# Shaping a minibinder against a DUF5655 protein

Our target is a DUF5655 domain-containing protein from Bacteroidota, and we may be looking at just one domain of it.

Target sequence: MWTCPICAREFTATNQLHSCRERNLGDFLAGKSAHTVDLFDHLITEFLQLAPVKAYPTKSMIALGLKTNFAYVTQLGKNFIDVVFPFDEIYDDNLCFAKIKTVPGTNQHNHHFRMYLKEDINDEVRGFMRKSLEAES

Our 91-residue starting minibinder: NEDFFTDEDVAIARQILALLKERIEAAARRGEAGSRAGSRYERAYEQYRGNPRYLARALKDRDDRRVLEKLMEFARDAGDAELLALLERFQ

Backbone model:
Amino acid sequence: MWTCPICAREFTATNQLHSCRERNLGDFLAGKSAHTVDLFDHLITEFLQLAPVKAYPTKSMIALGLKTNFAYVTQLGKNFIDVVFPFDEIYDDNLCFAKIKTVPGTNQHNHHFRMYLKEDINDEVRGFMRKSLEAES
Amino acid sequence: NEDFFTDEDVAIARQILALLKERIEAAARRGEAGSRAGSRYERAYEQYRGNPRYLARALKDRDDRRVLEKLMEFARDAGDAELLALLERFQ
Repeated sequence: MWTCPICAREFTATNQLHSCRERNLGDFLAGKSAHTVDLFDHLITEFLQLAPVKAYPTKSMIALGLKTNFAYVTQLGKNFIDVVFPFDEIYDDNLCFAKIKTVPGTNQHNHHFRMYLKEDINDEVRGFMRKSLEAES
Repeated sequence: NEDFFTDEDVAIARQILALLKERIEAAARRGEAGSRAGSRYERAYEQYRGNPRYLARALKDRDDRRVLEKLMEFARDAGDAELLALLERFQ
């Protein structure tokens, strides 16, 4: 078993030729404020307290994964980051989510959390972070 | 200016946070901390405590009125006329 050191995919052959992911985290974070990068790093640190999560940059966002993708960093703003938690329930009484949008025709409810400060990850938000990871188990 | 809210908005948001805290403490003294109304106020308080600017921003957001609408719903359902009056300043 060989894990590509760039894209983290697992293969049966060492140095197996494959289409490696060209995007990297540094490219996605490039040009963002130090505060925004620090928010992202803090989010990852908080998740790593719960599980060995990985960050997968895509064209437009950063996916957070364990067995599958369970959350998405959808915007790295001037002084904030946006994180989306897809759940199969609507947590309508929890104001930590700035908005909740259902994917049309599905039971996927995208819960949008905007993080301005490290302290915005509080015990309520940590509860939802655990909930997102429990759907992985 | 990326902030579309004023120092007055922040001052009102601070009053809202103080009122949420007062309601939470009063409910605890009555042994009612686990009620739906109490839980809604606790969650709202925890989201914005120590950060009245972010609450003011959320309440003044022209493109997403969800925070204002949900807090007004919580206040109406709890019969909290004082909280509702403060929130109406953001309509």

The target site runs from a loop, Tyr91 to Phe97, into a strand, Ala98 to Lys101, and takes in a nearby stretch between Arg114 and Glu124.

Every structure and binding change we discuss is computed by a model, and none is measured. We compare each mutant with the baseline, the best design so far. At first that is the starting binder, which the model cannot place confidently on the target.

## 1. R43K

We begin with binder Arg43, in helix 2, which has no reliable contacts yet. One would expect the R43K mutant to bind just about as tightly as the baseline. The lysine only grazes target Asp93, Asn94 and Glu124, apparently too lightly to matter, so we keep arginine.

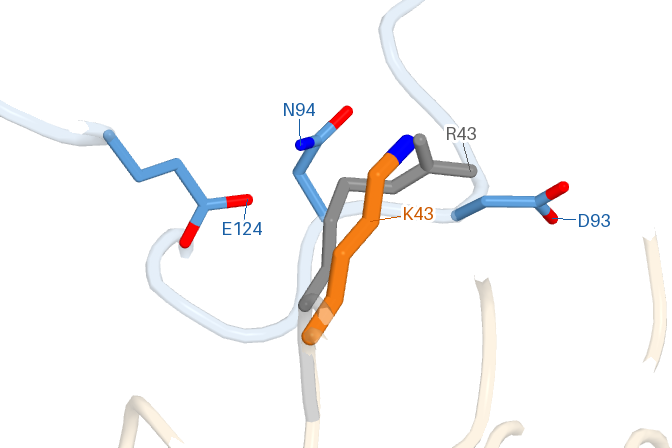
R43K near target Asp93, Asn94 and Glu124, with the old side chain gray, the new one orange and target residues blue. Throughout, dashed lines are the polar contacts of just the one model drawn; the text follows the consensus of the predictions, so the two can differ.

## 2. Y54F

Binder Tyr54, in helix 3, also has no contacts we can trust. Once Y54F removes its hydroxyl, the binder is predicted to grip about as tightly as the baseline. The pose remains uncertain, leaving us little to interpret, and the baseline stands.

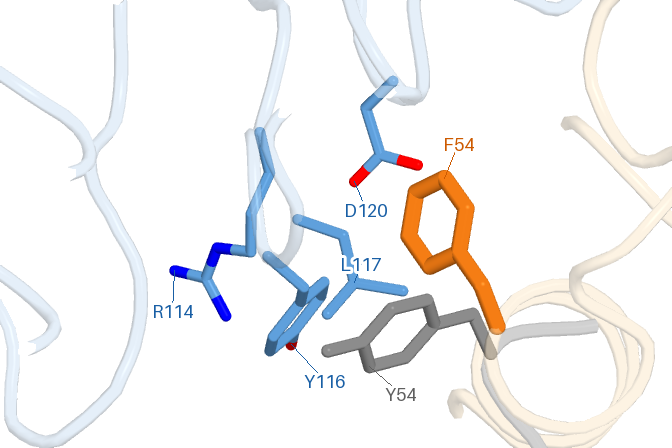
Y54F with target Arg114, Tyr116, Leu117 and Asp120.

## 3. N51K

Next is Asn51, in a binder loop, again without an established partner. With N51K, predicted binding is enhanced. The lysine rests against target Leu117 and forms a salt bridge with Asp120. Its length and positive charge probably give the binder an anchor, and this mutant becomes the baseline.

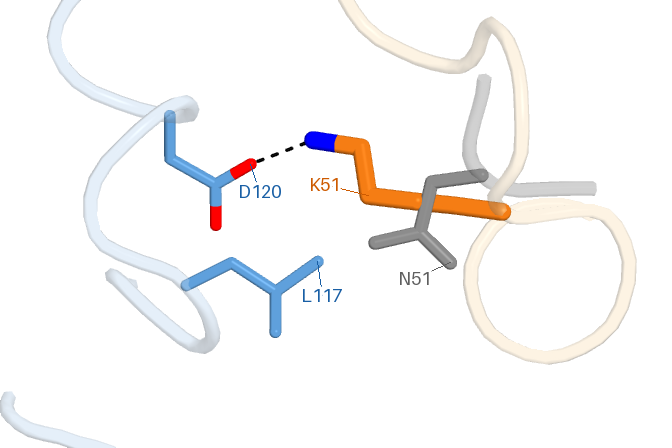
N51K beside target Leu117 and Asp120.

## 4. R57Y

Binder Arg57, in helix 3, hydrogen-bonds to target Tyr116 but sits near Arg114, another positive charge. We would expect R57Y to bind more weakly than the baseline. The model can no longer settle on a pose. Perhaps arginine's reach and hydrogen bonding outweigh the repulsion, and we retain it.

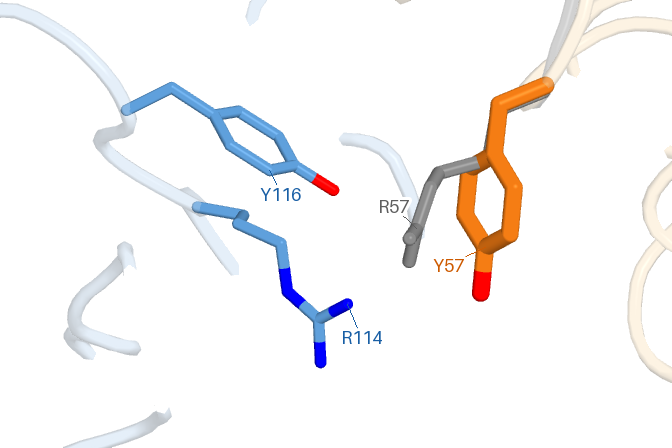
R57Y near target Arg114 and Tyr116.

## 5. Y54F

In the baseline carrying Lys51, binder Tyr54 lies against target Tyr116. Once Y54F is made here, the predicted grip is far tighter. Phenylalanine contacts target Ala98 and Arg114 as well as Tyr116. Binder Tyr48 gains packing and a backbone hydrogen bond with target Leu95, and Lys51 trades Leu117 for Tyr116. The binder's Arg36 loses target Asp93, and its Gln47 loses Leu95.

Without a hydroxyl to accommodate, the ring may seat more snugly. Notice that the same mutation was neutral earlier, which suggests it needs Lys51 to establish the pose. We carry both forward.

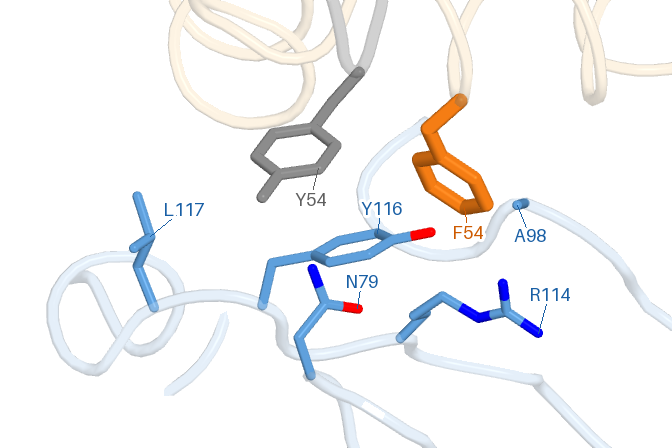
Y54F among target Asn79, Ala98, Arg114, Tyr116 and Leu117.

## 6. F74W

Over in helix 4, binder Phe74 leans on target Asp93 and Leu95. For F74W, modelled binding is greatly diminished. No dependable pose survives, possibly because tryptophan's larger ring cannot fit against this loop. Phenylalanine stays.

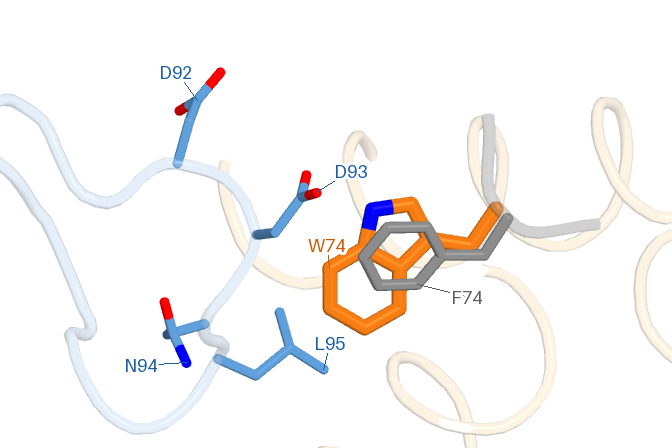
F74W beside target Asp92, Asp93, Asn94 and Leu95.

## 7. Q47S

Binder Gln47, in helix 2, touches target Cys96 and hydrogen-bonds to Asn122 and the backbone of Asp120. One would expect Q47S to bind more tightly than the baseline. Serine still touches Cys96 and now hydrogen-bonds to its backbone, while binder Asp64 eases off target Lys99. A short polar side chain seems to suit this close approach, so Ser47 joins the baseline.

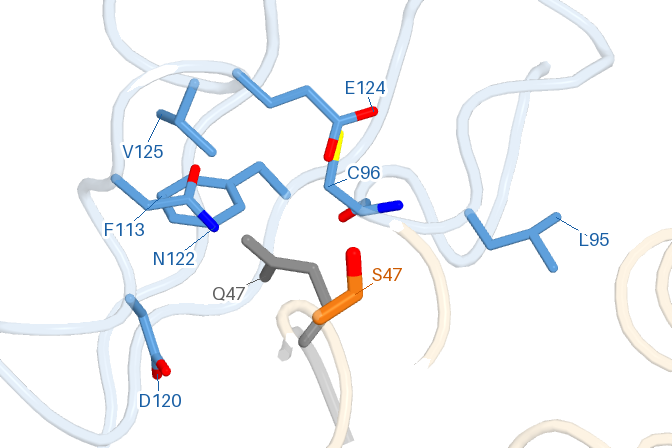
Q47S with surrounding target residues, including Cys96, Asp120 and Asn122.

## 8. R49A

Arg49, in a binder loop, makes no lasting contact with the target. Once R49A is made, the binder is predicted to hold on far more loosely.

Alanine makes no contact either, but the interface changes. Binder Ser47, Lys51 and Phe54 lose packing against target Cys96, Tyr116 and Ala98, respectively. Phe54 picks up Leu117, and binder Arg40 and Lys70 form salt bridges to target Asp93 and Asp92. Arg49 may support the binder's own shape, though these contacts cannot tell us. We keep it.

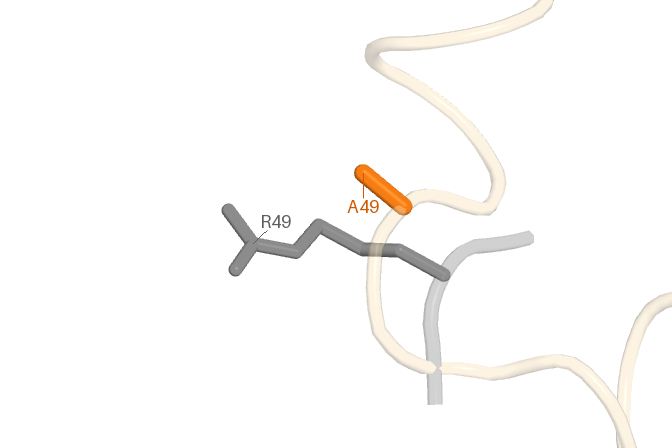
R49A, with no target residue close enough to draw.

## 9. R57H

Binder Arg57 now has only its like-charged neighbor, target Arg114. With R57H, predicted binding is diminished. Histidine has no steady partner, although binder Arg40 pairs with target Asp93. Neither ring we have tried improves on arginine, for reasons the contacts leave unclear, and the baseline holds.

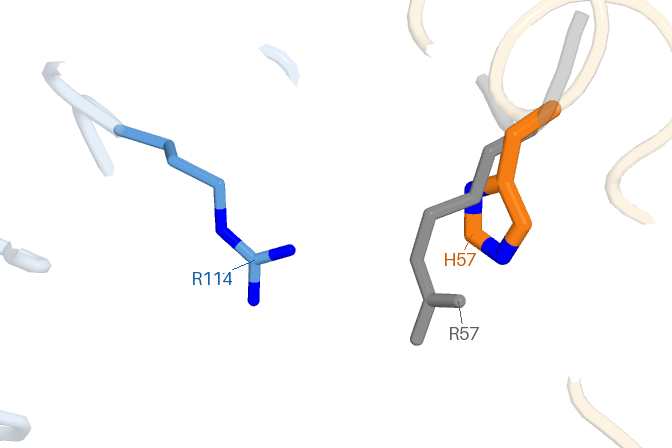
R57H near target Arg114.

## 10. R43K

In the current baseline, binder Arg43 lies along target Glu124 and forms a salt bridge with it. We would expect R43K to bind far more weakly. Lysine still touches Glu124, but the bridge is gone. Binder Phe54 and Arg66 lose packing on target Ala98 and Asp92, while Arg36 gains a bridge to Asp93.

Arginine's longer reach and broad charged tip probably matter now that it has a settled partner, which the starting design lacked. We leave it in place.

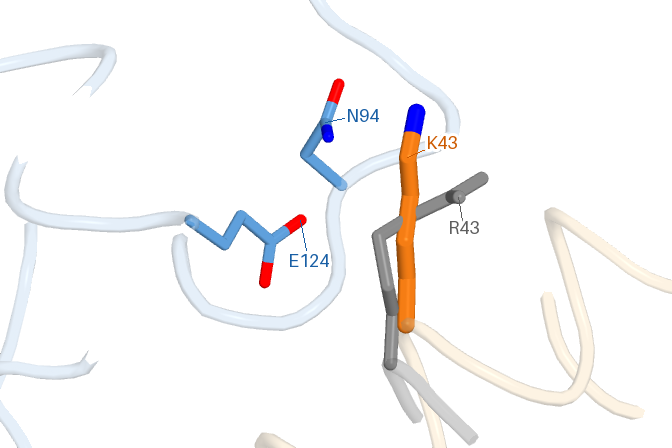
R43K beside target Asn94 and Glu124.

## 11. D64E

Asp64, in a binder loop, just brushes the target strand from Ala98 to Lys101. Once D64E lengthens it, the modelled grip is much looser. Glutamate presses on target Lys99 and the binder shifts. Binder Arg40, Arg66 and Lys70 gain polar contacts with the target's Asp92 to Asn94 stretch, but Ser47, Lys51 and Phe54 each lose packing. The extra length may push the binder out of register, so we stay with aspartate.

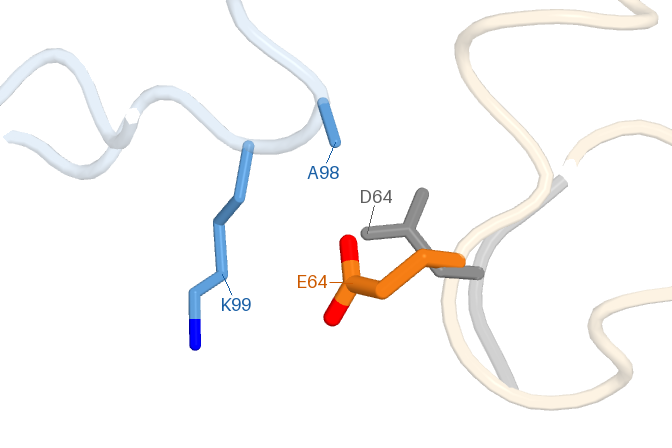
D64E near target Ala98 and Lys99, with the old binder laid onto the new pose.

## 12. F4R

Phe4, in a loop near the binder's N-terminus, has no regular target partner. For F4R, predicted binding is roughly preserved. Arginine also stays clear of the target, which likely explains the tolerance. Binder Arg40 pairs with target Asp93, without evident benefit, and the baseline is unchanged.

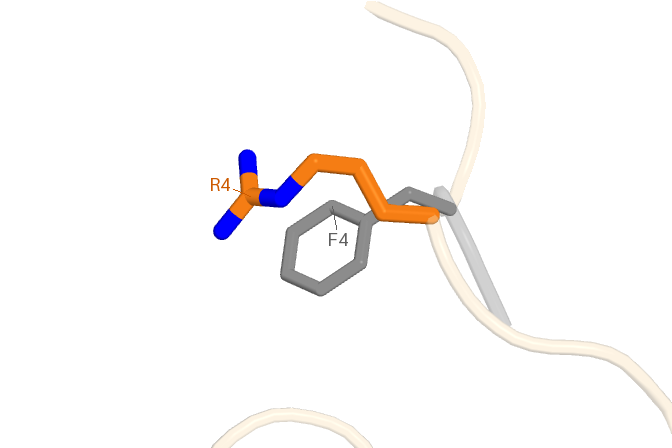
F4R, with no target residue within drawing range.

## 13. S47E

Binder Ser47 nestles against target Cys96 and hydrogen-bonds to its backbone. One would expect S47E to bind much more weakly than the baseline. The pose becomes unreliable. Glutamate is about the size of the earlier glutamine, so its charge is a likely added problem near target Asp120 and Glu124. Serine remains.

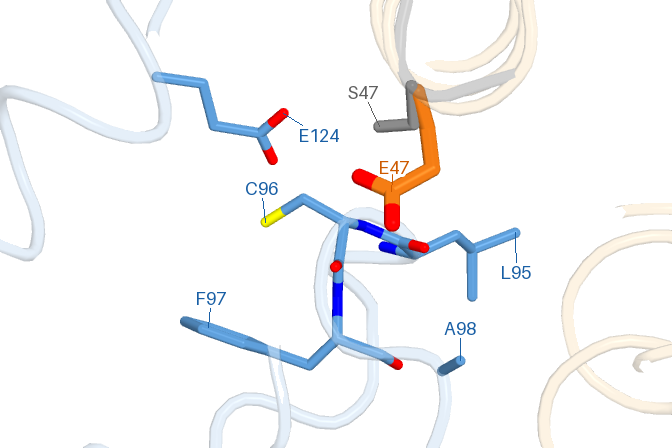
S47E laid onto the earlier pose, with target Leu95, Cys96, Phe97, Ala98 and Glu124.

## 14. R43I

Back to binder Arg43 and its salt bridge with target Glu124. Once R43I is made, the binder is predicted to grip far less tightly. Isoleucine touches Glu124 but has no charge to pair with it. Binder Arg66 loses packing on target Asp92, while Arg40 bridges to Asp93. As with lysine, contact without the Glu124 bridge seems insufficient, and we keep arginine.

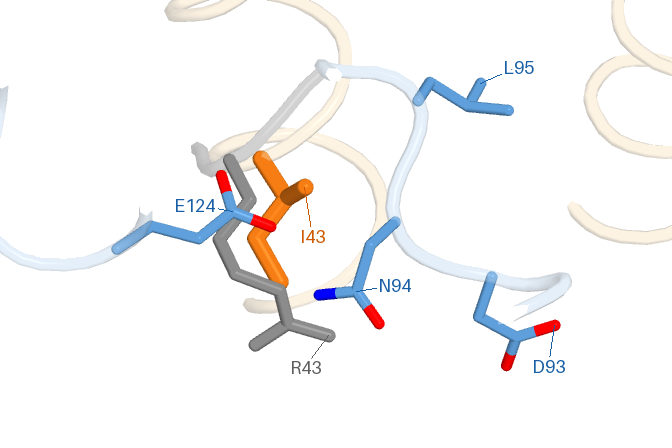
R43I with target Asp93, Asn94, Leu95 and Glu124.

## 15. Y48E

Binder Tyr48, at the end of helix 2, covers target Leu95 and hydrogen-bonds to its backbone. With Y48E, computed binding is sharply diminished. The model finds no convincing placement. Glutamate presumably cannot replace the ring's nonpolar surface, and it brings negative charge toward an acidic loop. Tyrosine stays.

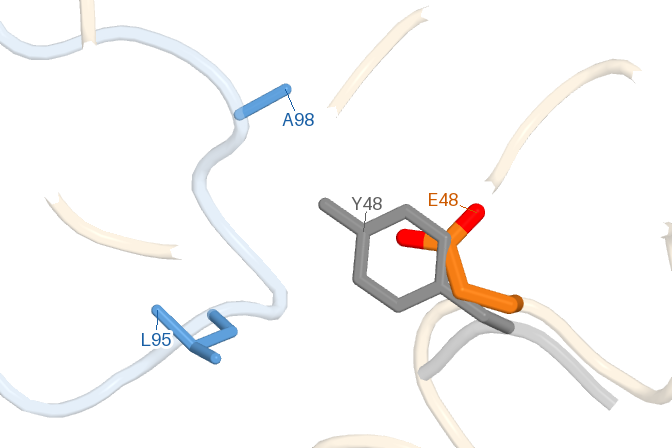
Y48E laid onto the earlier pose, beside target Leu95 and Ala98.

## 16. D64V

We return to binder Asp64 and its light touch on the target strand. We would expect D64V to bind more weakly than the baseline. Valine settles against target Ala98 and Arg114, and the pose moves. Binder Arg36 and Arg40 engage target Asp93, but Arg43 loses Glu124 and Ser47 loses its hydrogen bond to Cys96. As with glutamate, closer contact here seems to cost better interactions elsewhere, so aspartate remains.

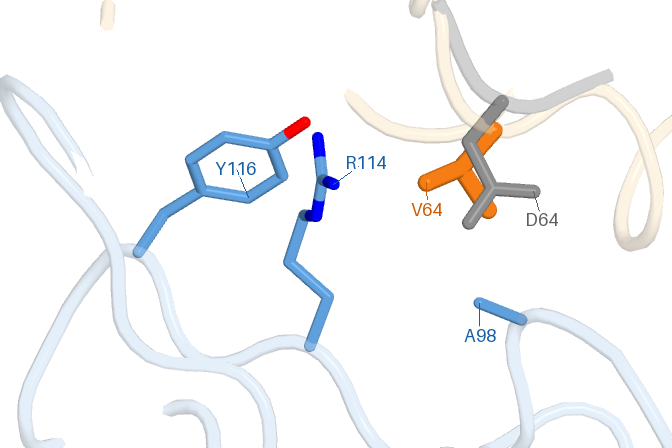
D64V near target Ala98, Arg114 and Tyr116, with the old binder laid onto the new pose.

## What this target wants

Our best design is Q47S/N51K/Y54F. It has a confidently modelled interface and is predicted to bind far more tightly than the start.

Its sequence: NEDFFTDEDVAIARQILALLKERIEAAARRGEAGSRAGSRYERAYESYRGKPRFLARALKDRDDRRVLEKLMEFARDAGDAELLALLERFQ

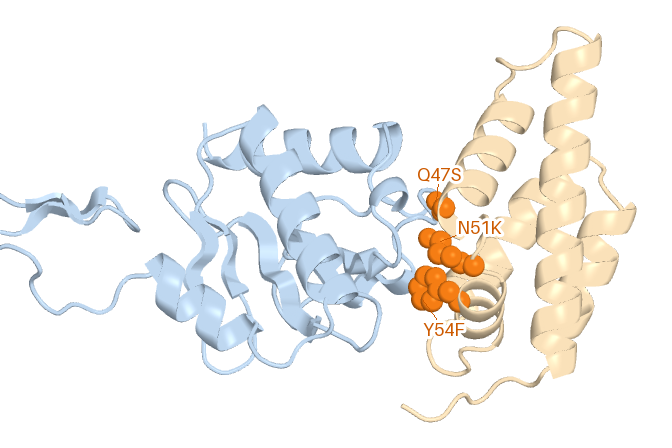
The whole final complex, with the target pale blue, the binder pale orange and the mutated side chains as orange spheres.

The predictions favor nonpolar cover for target Leu95, supplied by binder Tyr48, Leu71 and Phe74, and a ring without a hydroxyl at binder position 54, against target Ala98, Arg114 and Tyr116. Between these patches, they favor a small hydrogen-bonding residue at binder position 47, facing the Cys96 backbone.

Around that core, they favor positive partners for the target's acids: binder Lys51 for Asp120, and specifically arginine at 43 for Glu124. Binder Arg66 and Lys70 pair with target Asp92 and Asp93, Asp61 pairs with Lys99, and Val67 rests on Ala98, although we have not tested those binder positions.

The predictions argue against glutamate at binder positions 47 and 48, tryptophan at 74, and substitutions that press position 64 into the target. They also caution against replacing Arg49 or Arg57 just because one looks idle and the other faces a like charge. In these models, an added contact is worth little if it dislodges the ones that hold the pose.